# Redesigning an antibody against a helix-turn-helix protein

The target is a helix-turn-helix domain-containing protein from Chroococcales cyanobacteria. Its site combines a helix bearing arginines and aromatic residues with neighboring loops.

Target sequence: MPKSLTTSEPNILRPEDFDPPLKRKEPSLPGYWTLKEIATELNISFRRVGYDITGYPQKNIEPSLKAFKVGPIFLVSDENALEYIKRYRERKKS

Starting antibody Fv: VH: EVKLLESGPGLVQPSQTLSLTCTVSGFSRTVYDDSWVRQPPGKGLEWIAAILDDDFTDYNSALKSRLSINRDTSKSQVFLKMNSLQTEDTAIYFCTRFDELDSRSYWGPGTMVTVSS VL: DIQMTQSPPSLSASLGDKVTITCQASQDVSNRVAWYQQKPGKAPRQLIRYASTLTLGTPSRFSGSGSGRDFSFSISNVASEDIASYYCLQYFRGNTFGAGTKLEIK

Co-folded model of the target and the binder:
Amino acid sequence: MPKSLTTSEPNILRPEDFDPPLKRKEPSLPGYWTLKEIATELNISFRRVGYDITGYPQKNIEPSLKAFKVGPIFLVSDENALEYIKRYRERKKS
Amino acid sequence: EVKLLESGPGLVQPSQTLSLTCTVSGFSRTVYDDSWVRQPPGKGLEWIAAILDDDFTDYNSALKSRLSINRDTSKSQVFLKMNSLQTEDTAIYFCTRFDELDSRSYWGPGTMVTVSS
Amino acid sequence: DIQMTQSPPSLSASLGDKVTITCQASQDVSNRVAWYQQKPGKAPRQLIRYASTLTLGTPSRFSGSGSGRDFSFSISNVASEDIASYYCLQYFRGNTFGAGTKLEIK
Repeated sequence: MPKSLTTSEPNILRPEDFDPPLKRKEPSLPGYWTLKEIATELNISFRRVGYDITGYPQKNIEPSLKAFKVGPIFLVSDENALEYIKRYRERKKS
Repeated sequence: EVKLLESGPGLVQPSQTLSLTCTVSGFSRTVYDDSWVRQPPGKGLEWIAAILDDDFTDYNSALKSRLSINRDTSKSQVFLKMNSLQTEDTAIYFCTRFDELDSRSYWGPGTMVTVSS
Repeated sequence: DIQMTQSPPSLSASLGDKVTITCQASQDVSNRVAWYQQKPGKAPRQLIRYASTLTLGTPSRFSGSGSGRDFSFSISNVASEDIASYYCLQYFRGNTFGAGTKLEIK
């Protein structure tokens, strides 16, 4: 067992790491966030979140949120969703 | 009951700036986008501006240099400014809100703007 | 901007007919197409979103299909209350209406 249990896998966010706390109590699909859940968390339109998945070159938005497409629905892993929420909240604070 | 109502000047002269206000009442949700759509008399619909987030606006590319959309969420108001008006800008101007959670589209009755000397 | 080429510009139908309107996008818009109905003197009403999903209150005789660039909208069993203009809208990137189709009843 390496001593570098530095347990600081500091890039792995957990729901309890958020201030203010996350609104979502029960996931629609465990391990994932839907666009609806992310948009609700940030109080923004689904289309705004979607642009971070698909990009919008004319607005200089490159894809930055990895998603798994199931038919018409995008699913975002917990890790990617929490990083996106944190990043978005930090951007809005400035 | 959700209601949207546009207000504007009615008659304006060429080269002036149009200022429109959309007032939204009866809407309590926080996930939505707002847009302005215009329709010249006897012609089709033209989407001209949208605001998805306070720092994310999107414009019809042909009109972009003359347009500004803003909103004041504390007053439930959406604003449109259009500079350098021409007679071709004569149209009914509608505001519309899309509620992504309910998949509902809300529209005002529109306000007529006539650009004439 | 993404263009939406809507066809035909006008239709004349008898009661009970099936009519079809098409839109072609200038690039792939996934399923991000809506269909609007506008009756004379009224604000537009969204009938369909996501290419094929009826909005609340839209009669089942209305339908939509398509994905990518090619989209269709149909009214089966046309009724007198269907006299209106119909517009497609892409909302994949920005928003673009088609030019519209005026439906008249013979």

None of these antibodies has been made or assayed; all structures and outcomes are computed. Numbering runs sequentially along each chain, without an antibody numbering scheme. Each mutant is built from the current lead, initially the starting Fv, and compared with it.

## The rim and the target's N43–S45 loop

Light-chain S30A/R32H replaces residues that graze target K69 and F74, respectively. In silico, the pair should lower affinity. A30 has no steady contact and H32 still grazes F74, differences too small to explain the loss.

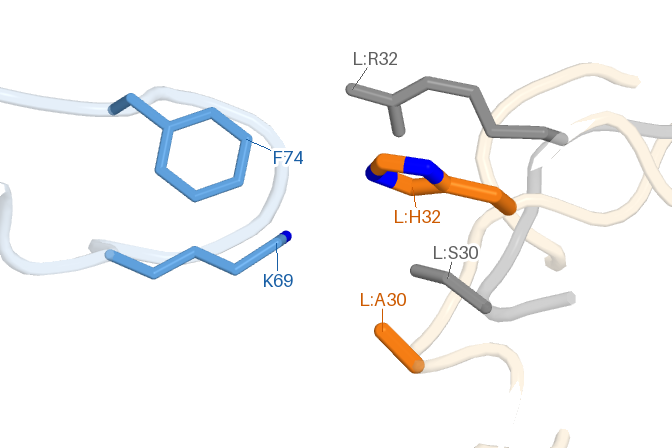
Light-chain S30A/R32H near target K69 and F74, with old side chains gray, new ones orange and target residues blue. Throughout, dashed lines are the polar contacts of just the one model drawn; the text goes by what most predictions agree on, which may be fewer bonds.

The next mutant joins heavy-chain D53N with light-chain Y91S. D53 hydrogen-bonds to target Y88 and forms a salt bridge with K92, while the Y91 backbone bonds to target R47. Predicted affinity improves, and this becomes the current lead. N53 bonds to the backbone of target N43 and S45 and rests against I44; S91 keeps its backbone bond. An amide can donate hydrogen bonds where a carboxylate cannot, which may suit this loop, although either replacement could contribute.

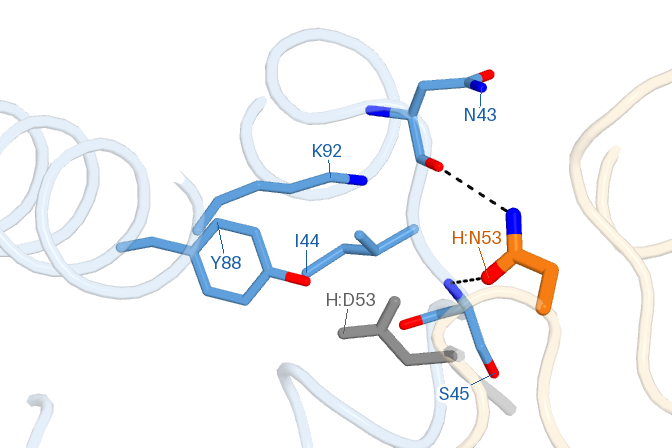
Heavy-chain D53N with target N43, I44, S45, Y88 and K92.

Heavy-chain N53L/D58W/L101M changes that asparagine, an aspartate bonded to target Y56 and a leucine against target F46. The modelled complex shows impaired binding. M101 adds contact with target K36, but L53 only leans on the loop and W58 hardly reaches target Y56. Lost hydrogen bonds probably outweigh the added packing.

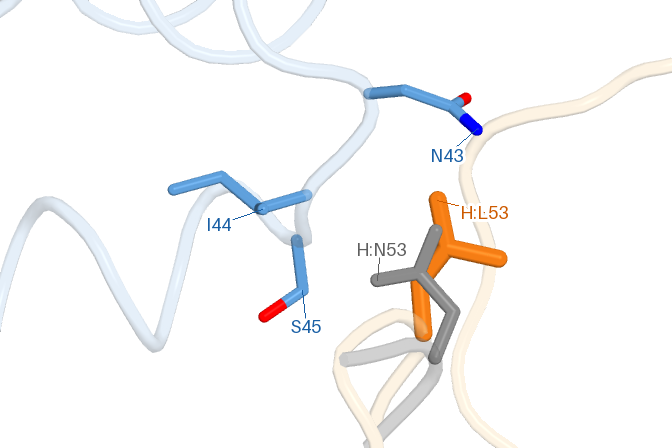
Heavy-chain N53L beside target N43, I44 and S45.

## The patch around target Y51

Heavy-chain F56I/D58M comes with light-chain N31A. F56 nestles among target R48, Y51, Y56, K59 and I61, D58 bonds to target Y56, and N31 brushes target P72. Computed binding comes out far weaker than for the current lead. M58 and A31 gain packing, but I56 reaches only target R48, suggesting that it covers the patch poorly.

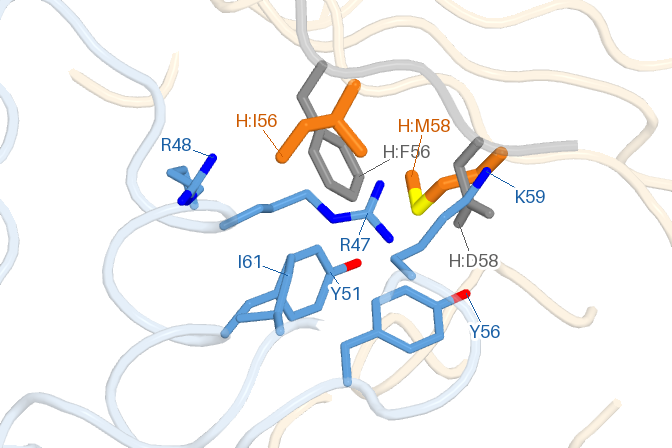
Heavy-chain F56I/D58M with target R47, R48, Y51, Y56, K59 and I61.

Heavy-chain V31F/F56V/L101Y alters the same phenylalanine and two residues touching target F46, with V31 also meeting target N43. Taken together, they appear to strongly disfavor predicted binding. V56 merely skims target R48, and both F31 and Y101 miss F46. Uncovering two hydrophobic surfaces is the likely cost.

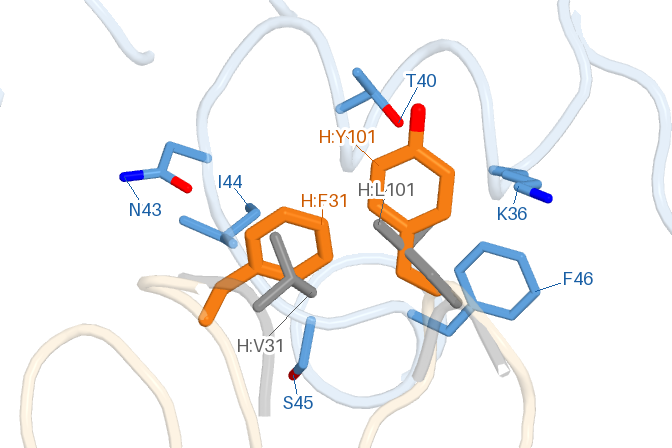
Heavy-chain V31F/L101Y near target K36, N43 and F46.

## Target R47 and the surrounding loops

Heavy-chain D33M accompanies light-chain R93I/N95D. D33 hydrogen-bonds to target S45, R93 to the backbone of target T54 and G55, and N95 to target R47. In silico, the combination should raise affinity, and it becomes the current lead. M33 lies against R47, D95 forms a salt bridge with it, and I93 rests on target Y56. Heavy-chain E100 also gains bonds to the target backbone. Pairing the arginine's charge plausibly helps, though no replacement is isolated.

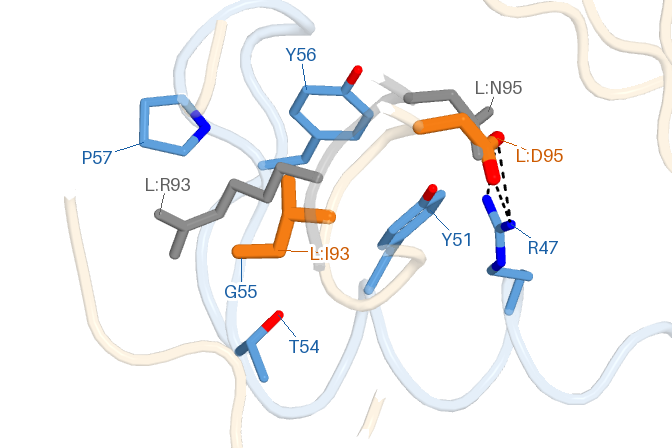
Light-chain R93I/N95D with target R47, T54, G55 and Y56.

Heavy-chain N53K/L101F with light-chain S91T changes residues contacting the target's N43–S45 loop, F46 and R47, respectively. Expected affinity is sharply reduced. All three newcomers make only glancing contact, and heavy-chain D54 loses a salt bridge to target R48, so several lost anchors probably add up.

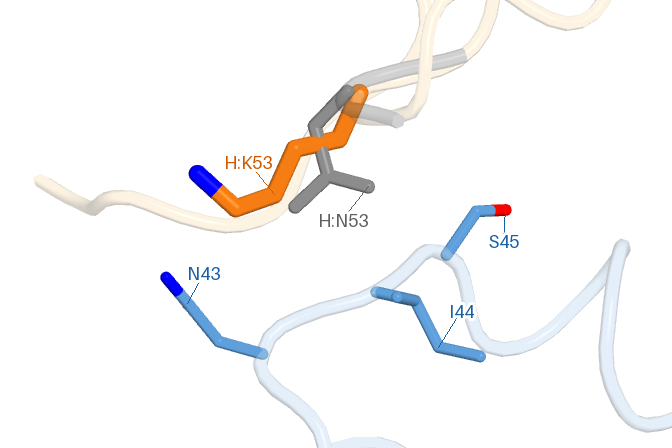
Heavy-chain N53K beside target N43, I44 and S45.

Heavy-chain Y32S and light-chain R32L replace a tyrosine grazing target S45 and an arginine bonded to the backbone of target P72. Afterward, the modelled complex shows impaired binding. Neither new residue holds a steady contact, and heavy-chain T30 loses its bond to target N43; either replacement could be responsible.

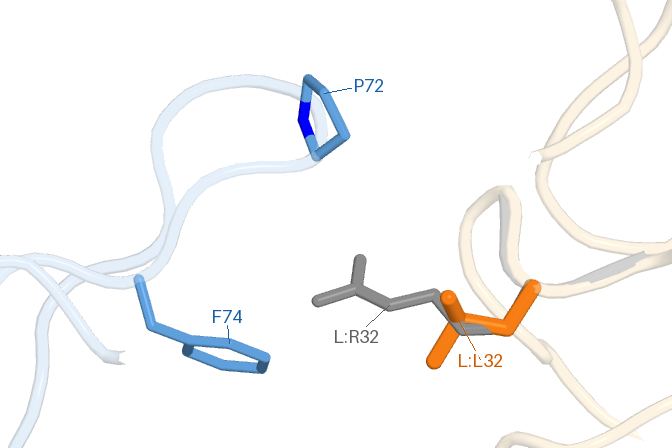
Light-chain R32L near target P72 and F74.

## Along heavy-chain CDR-H2

Heavy-chain N53M/F56Y revisits the loop-bonding asparagine and the ring against target Y51. Predicted binding comes out weaker than for the current lead. The tyrosine keeps the ring's contacts, whereas M53 covers the loop without hydrogen bonds. Their loss, with that of the heavy-chain D54 salt bridge, may explain the decline.

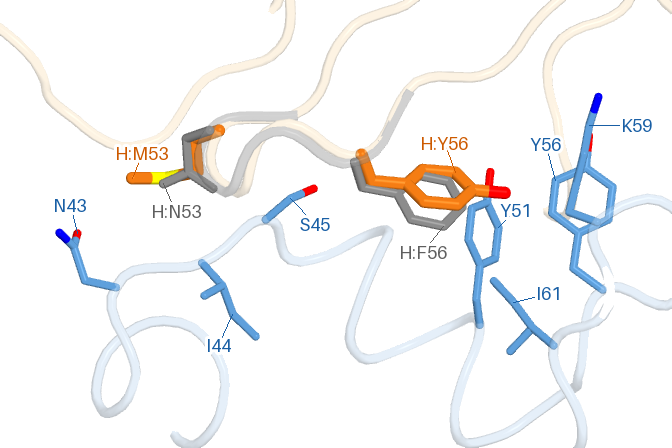
Heavy-chain N53M/F56Y with target N43, I44, S45, Y51 and I61.

Heavy-chain N53S/D54S joins light-chain S91K. N53 bonds to the target loop, D54 to target R48 and Y88, and S91 to target R47. As a set, these appear strongly unfavorable to computed binding. S53 bonds only to target S45, S54 loses both polar partners, and K91 puts a positive charge beside R47, probably repelling it.

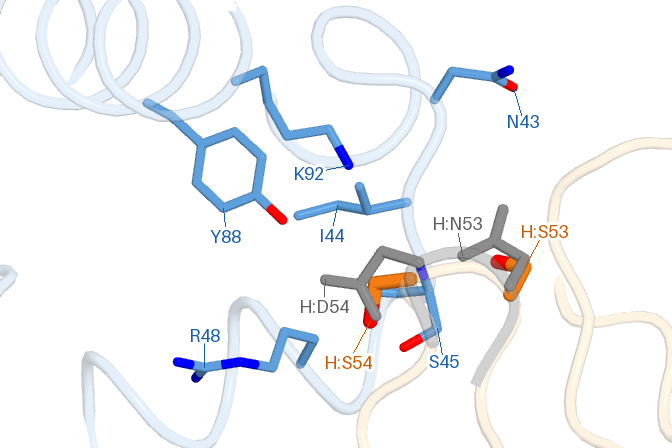
Heavy-chain N53S/D54S with target N43, I44, S45, R48 and Y88.

Heavy-chain L52F/D54G/T57S replaces that aspartate, a leucine against target S45, R47 and R48, and a threonine whose backbone bonds to target K59. In silico, this should greatly lower affinity. Neither F52 nor G54 engages R48, and S57 lets go of K59, suggesting that the binder loop no longer seats well.

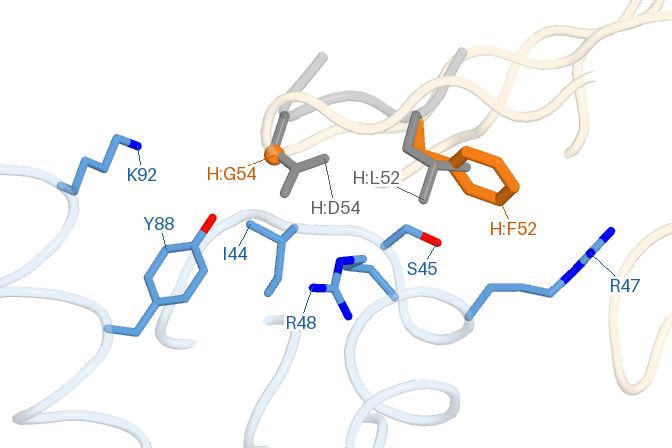
Heavy-chain L52F/D54G with target S45, R47, R48 and Y88.

Heavy-chain D54N with light-chain S30N/R32A changes the partner of target R48, a serine skimming target K69 and P72, and the arginine bonded to P72. Predicted affinity is greatly reduced. The antibody adopts a different pose, with N54 bonding to the backbone of target G50 and N30 to that of target N43. Removing the salt bridge may help unsettle the original arrangement.

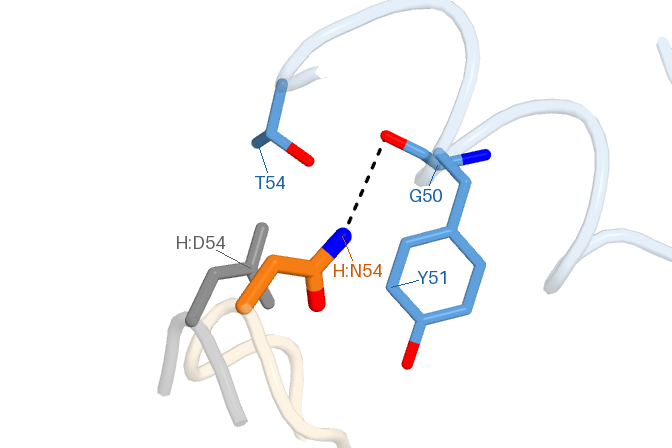
Heavy-chain D54N near target G50, Y51 and T54, with the old binder laid onto the new pose.

Heavy-chain M33E/F56Y/T57Y alters contacts with target R47, the Y51 patch and K59. The resulting complex shows severely impaired binding in the model. E33 gains a salt bridge to R47 and the new ring at 56 keeps its packing. However, Y57 loses the K59 bond and heavy-chain D54 parts from target R48, which likely costs more.

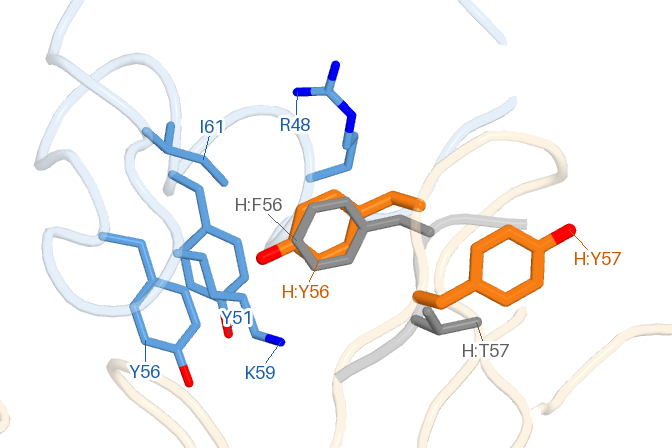
Heavy-chain F56Y/T57Y with target R48, Y51, Y56, K59 and I61.

Heavy-chain F56L/Y59H comes with light-chain S30N. F56 covers the patch, Y59 has no steady partner, and S30 skims the rim. Computed binding comes out about equal to that of the current lead, which is retained. L56 still touches target Y51 and I61, perhaps enough of the patch. H59 grazes target K59, and N30 bonds to target P72 in place of light-chain R32.

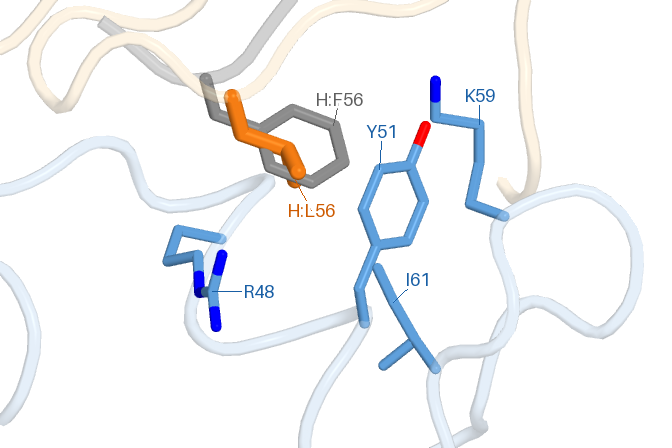
Heavy-chain F56L with target R48, Y51, K59 and I61.

## The CDR3 loops and the target helix

Heavy-chain Y32N/T57S accompanies light-chain G94M. Y32 grazes target S45, while the T57 and G94 backbones bond to target K59 and Y51. Together, the replacements appear to disfavor modelled binding. Both bonds survive, and M94 adds contacts with target R47 and Y56. Light-chain S91 loses a bond to R47, but the contacts offer no clear explanation.

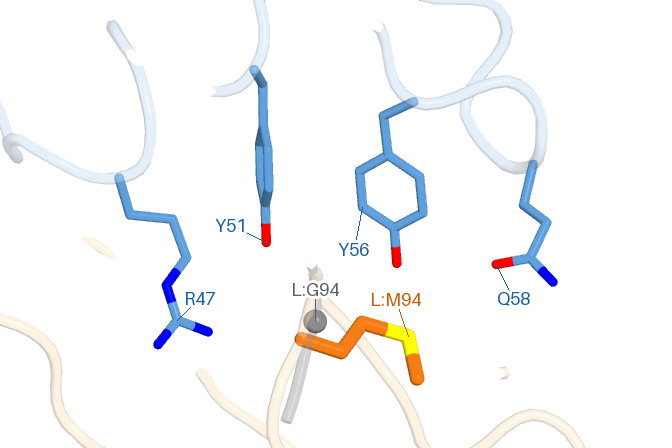
Light-chain G94M with target R47, Y51, Y56 and Q58.

Heavy-chain F56H/L101F with light-chain S91H replaces residues engaging the target's Y51 patch, F46 and R47. In silico, this should lower affinity. H56 retains only target R48, F101 trades F46 for target K36, and H91 scarcely meets R47. Lost packing and hydrogen bonds probably both matter.

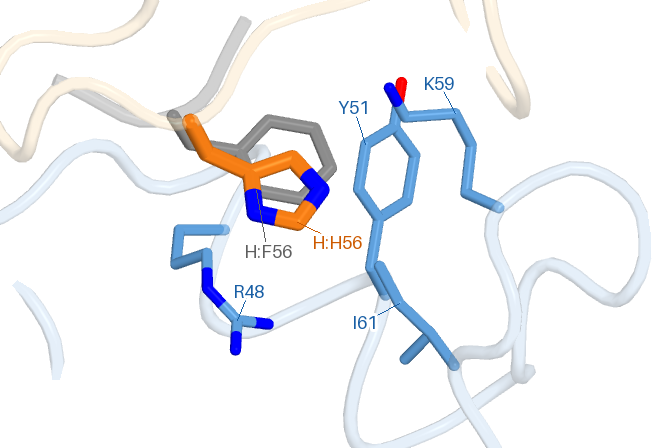
Heavy-chain F56H with target R48, Y51, K59 and I61.

Heavy-chain M33E/E100D joins light-chain R32D. M33 lies against target R47, E100 bonds to target S45 and the F46 and R47 backbone, and R32 bonds to target P72. Predicted affinity improves, making this the current lead. E33 forms a salt bridge with R47, D100 keeps its packing and the F46 bond, and D32 has no steady contact. The bridge may pay off here because, unlike in the earlier M33E mutant, the target R48 and K59 contacts survive. Its contribution is not isolated.

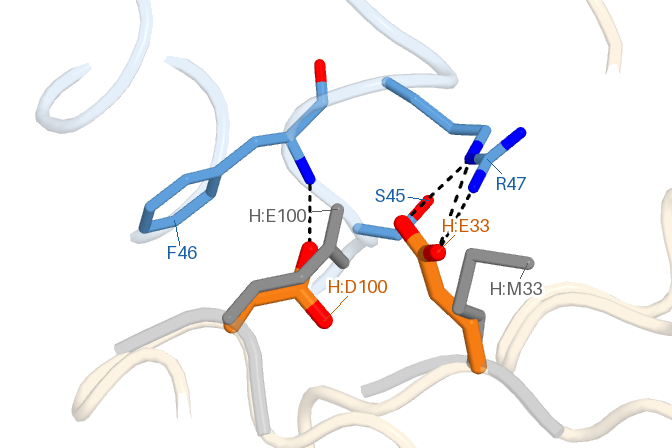
Heavy-chain M33E/E100D with target S45, F46 and R47.

## The whole interface

The best design carries heavy-chain D33E/D53N/E100D and light-chain R32D/Y91S/R93I/N95D, and is predicted to bind far better than the starting Fv.

Final sequence: VH: EVKLLESGPGLVQPSQTLSLTCTVSGFSRTVYEDSWVRQPPGKGLEWIAAILNDDFTDYNSALKSRLSINRDTSKSQVFLKMNSLQTEDTAIYFCTRFDDLDSRSYWGPGTMVTVSS VL: DIQMTQSPPSLSASLGDKVTITCQASQDVSNDVAWYQQKPGKAPRQLIRYASTLTLGTPSRFSGSGSGRDFSFSISNVASEDIASYYCLQSFIGDTFGAGTKLEIK

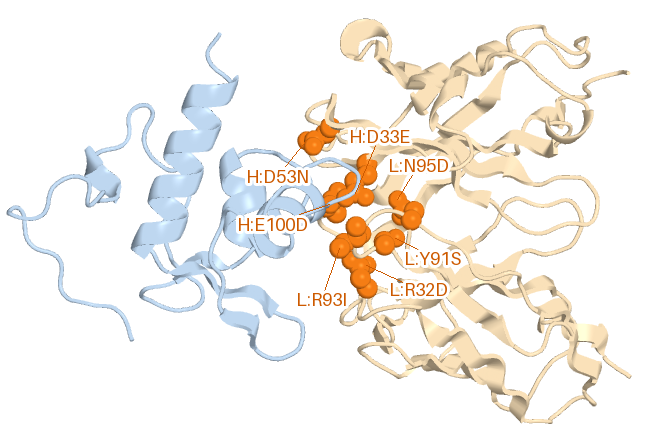
The final complex, with the target pale blue, the binder pale orange and side chains that differ from the start as orange spheres.

The predictions favor acidic side chains around the target's arginines: heavy-chain E33 and light-chain D95 for R47, and heavy-chain D54 for R48. They also favor asparagine at heavy-chain 53, bonding to the target's loop backbone, and retaining heavy-chain T57 and D58 for hydrogen bonds to target K59 and Y56.

For packing, they favor leucines at heavy-chain 52 and 101, and a hydrophobic residue at heavy-chain 56 that reaches target Y51 and I61, either phenylalanine or possibly leucine. Because every mutant combines replacements, these preferences remain inferences. They argue against beta-branched residues or histidine at heavy-chain 56, lysine at light-chain 91 beside target R47, and gaining new contacts at the expense of the salt bridge to target R48.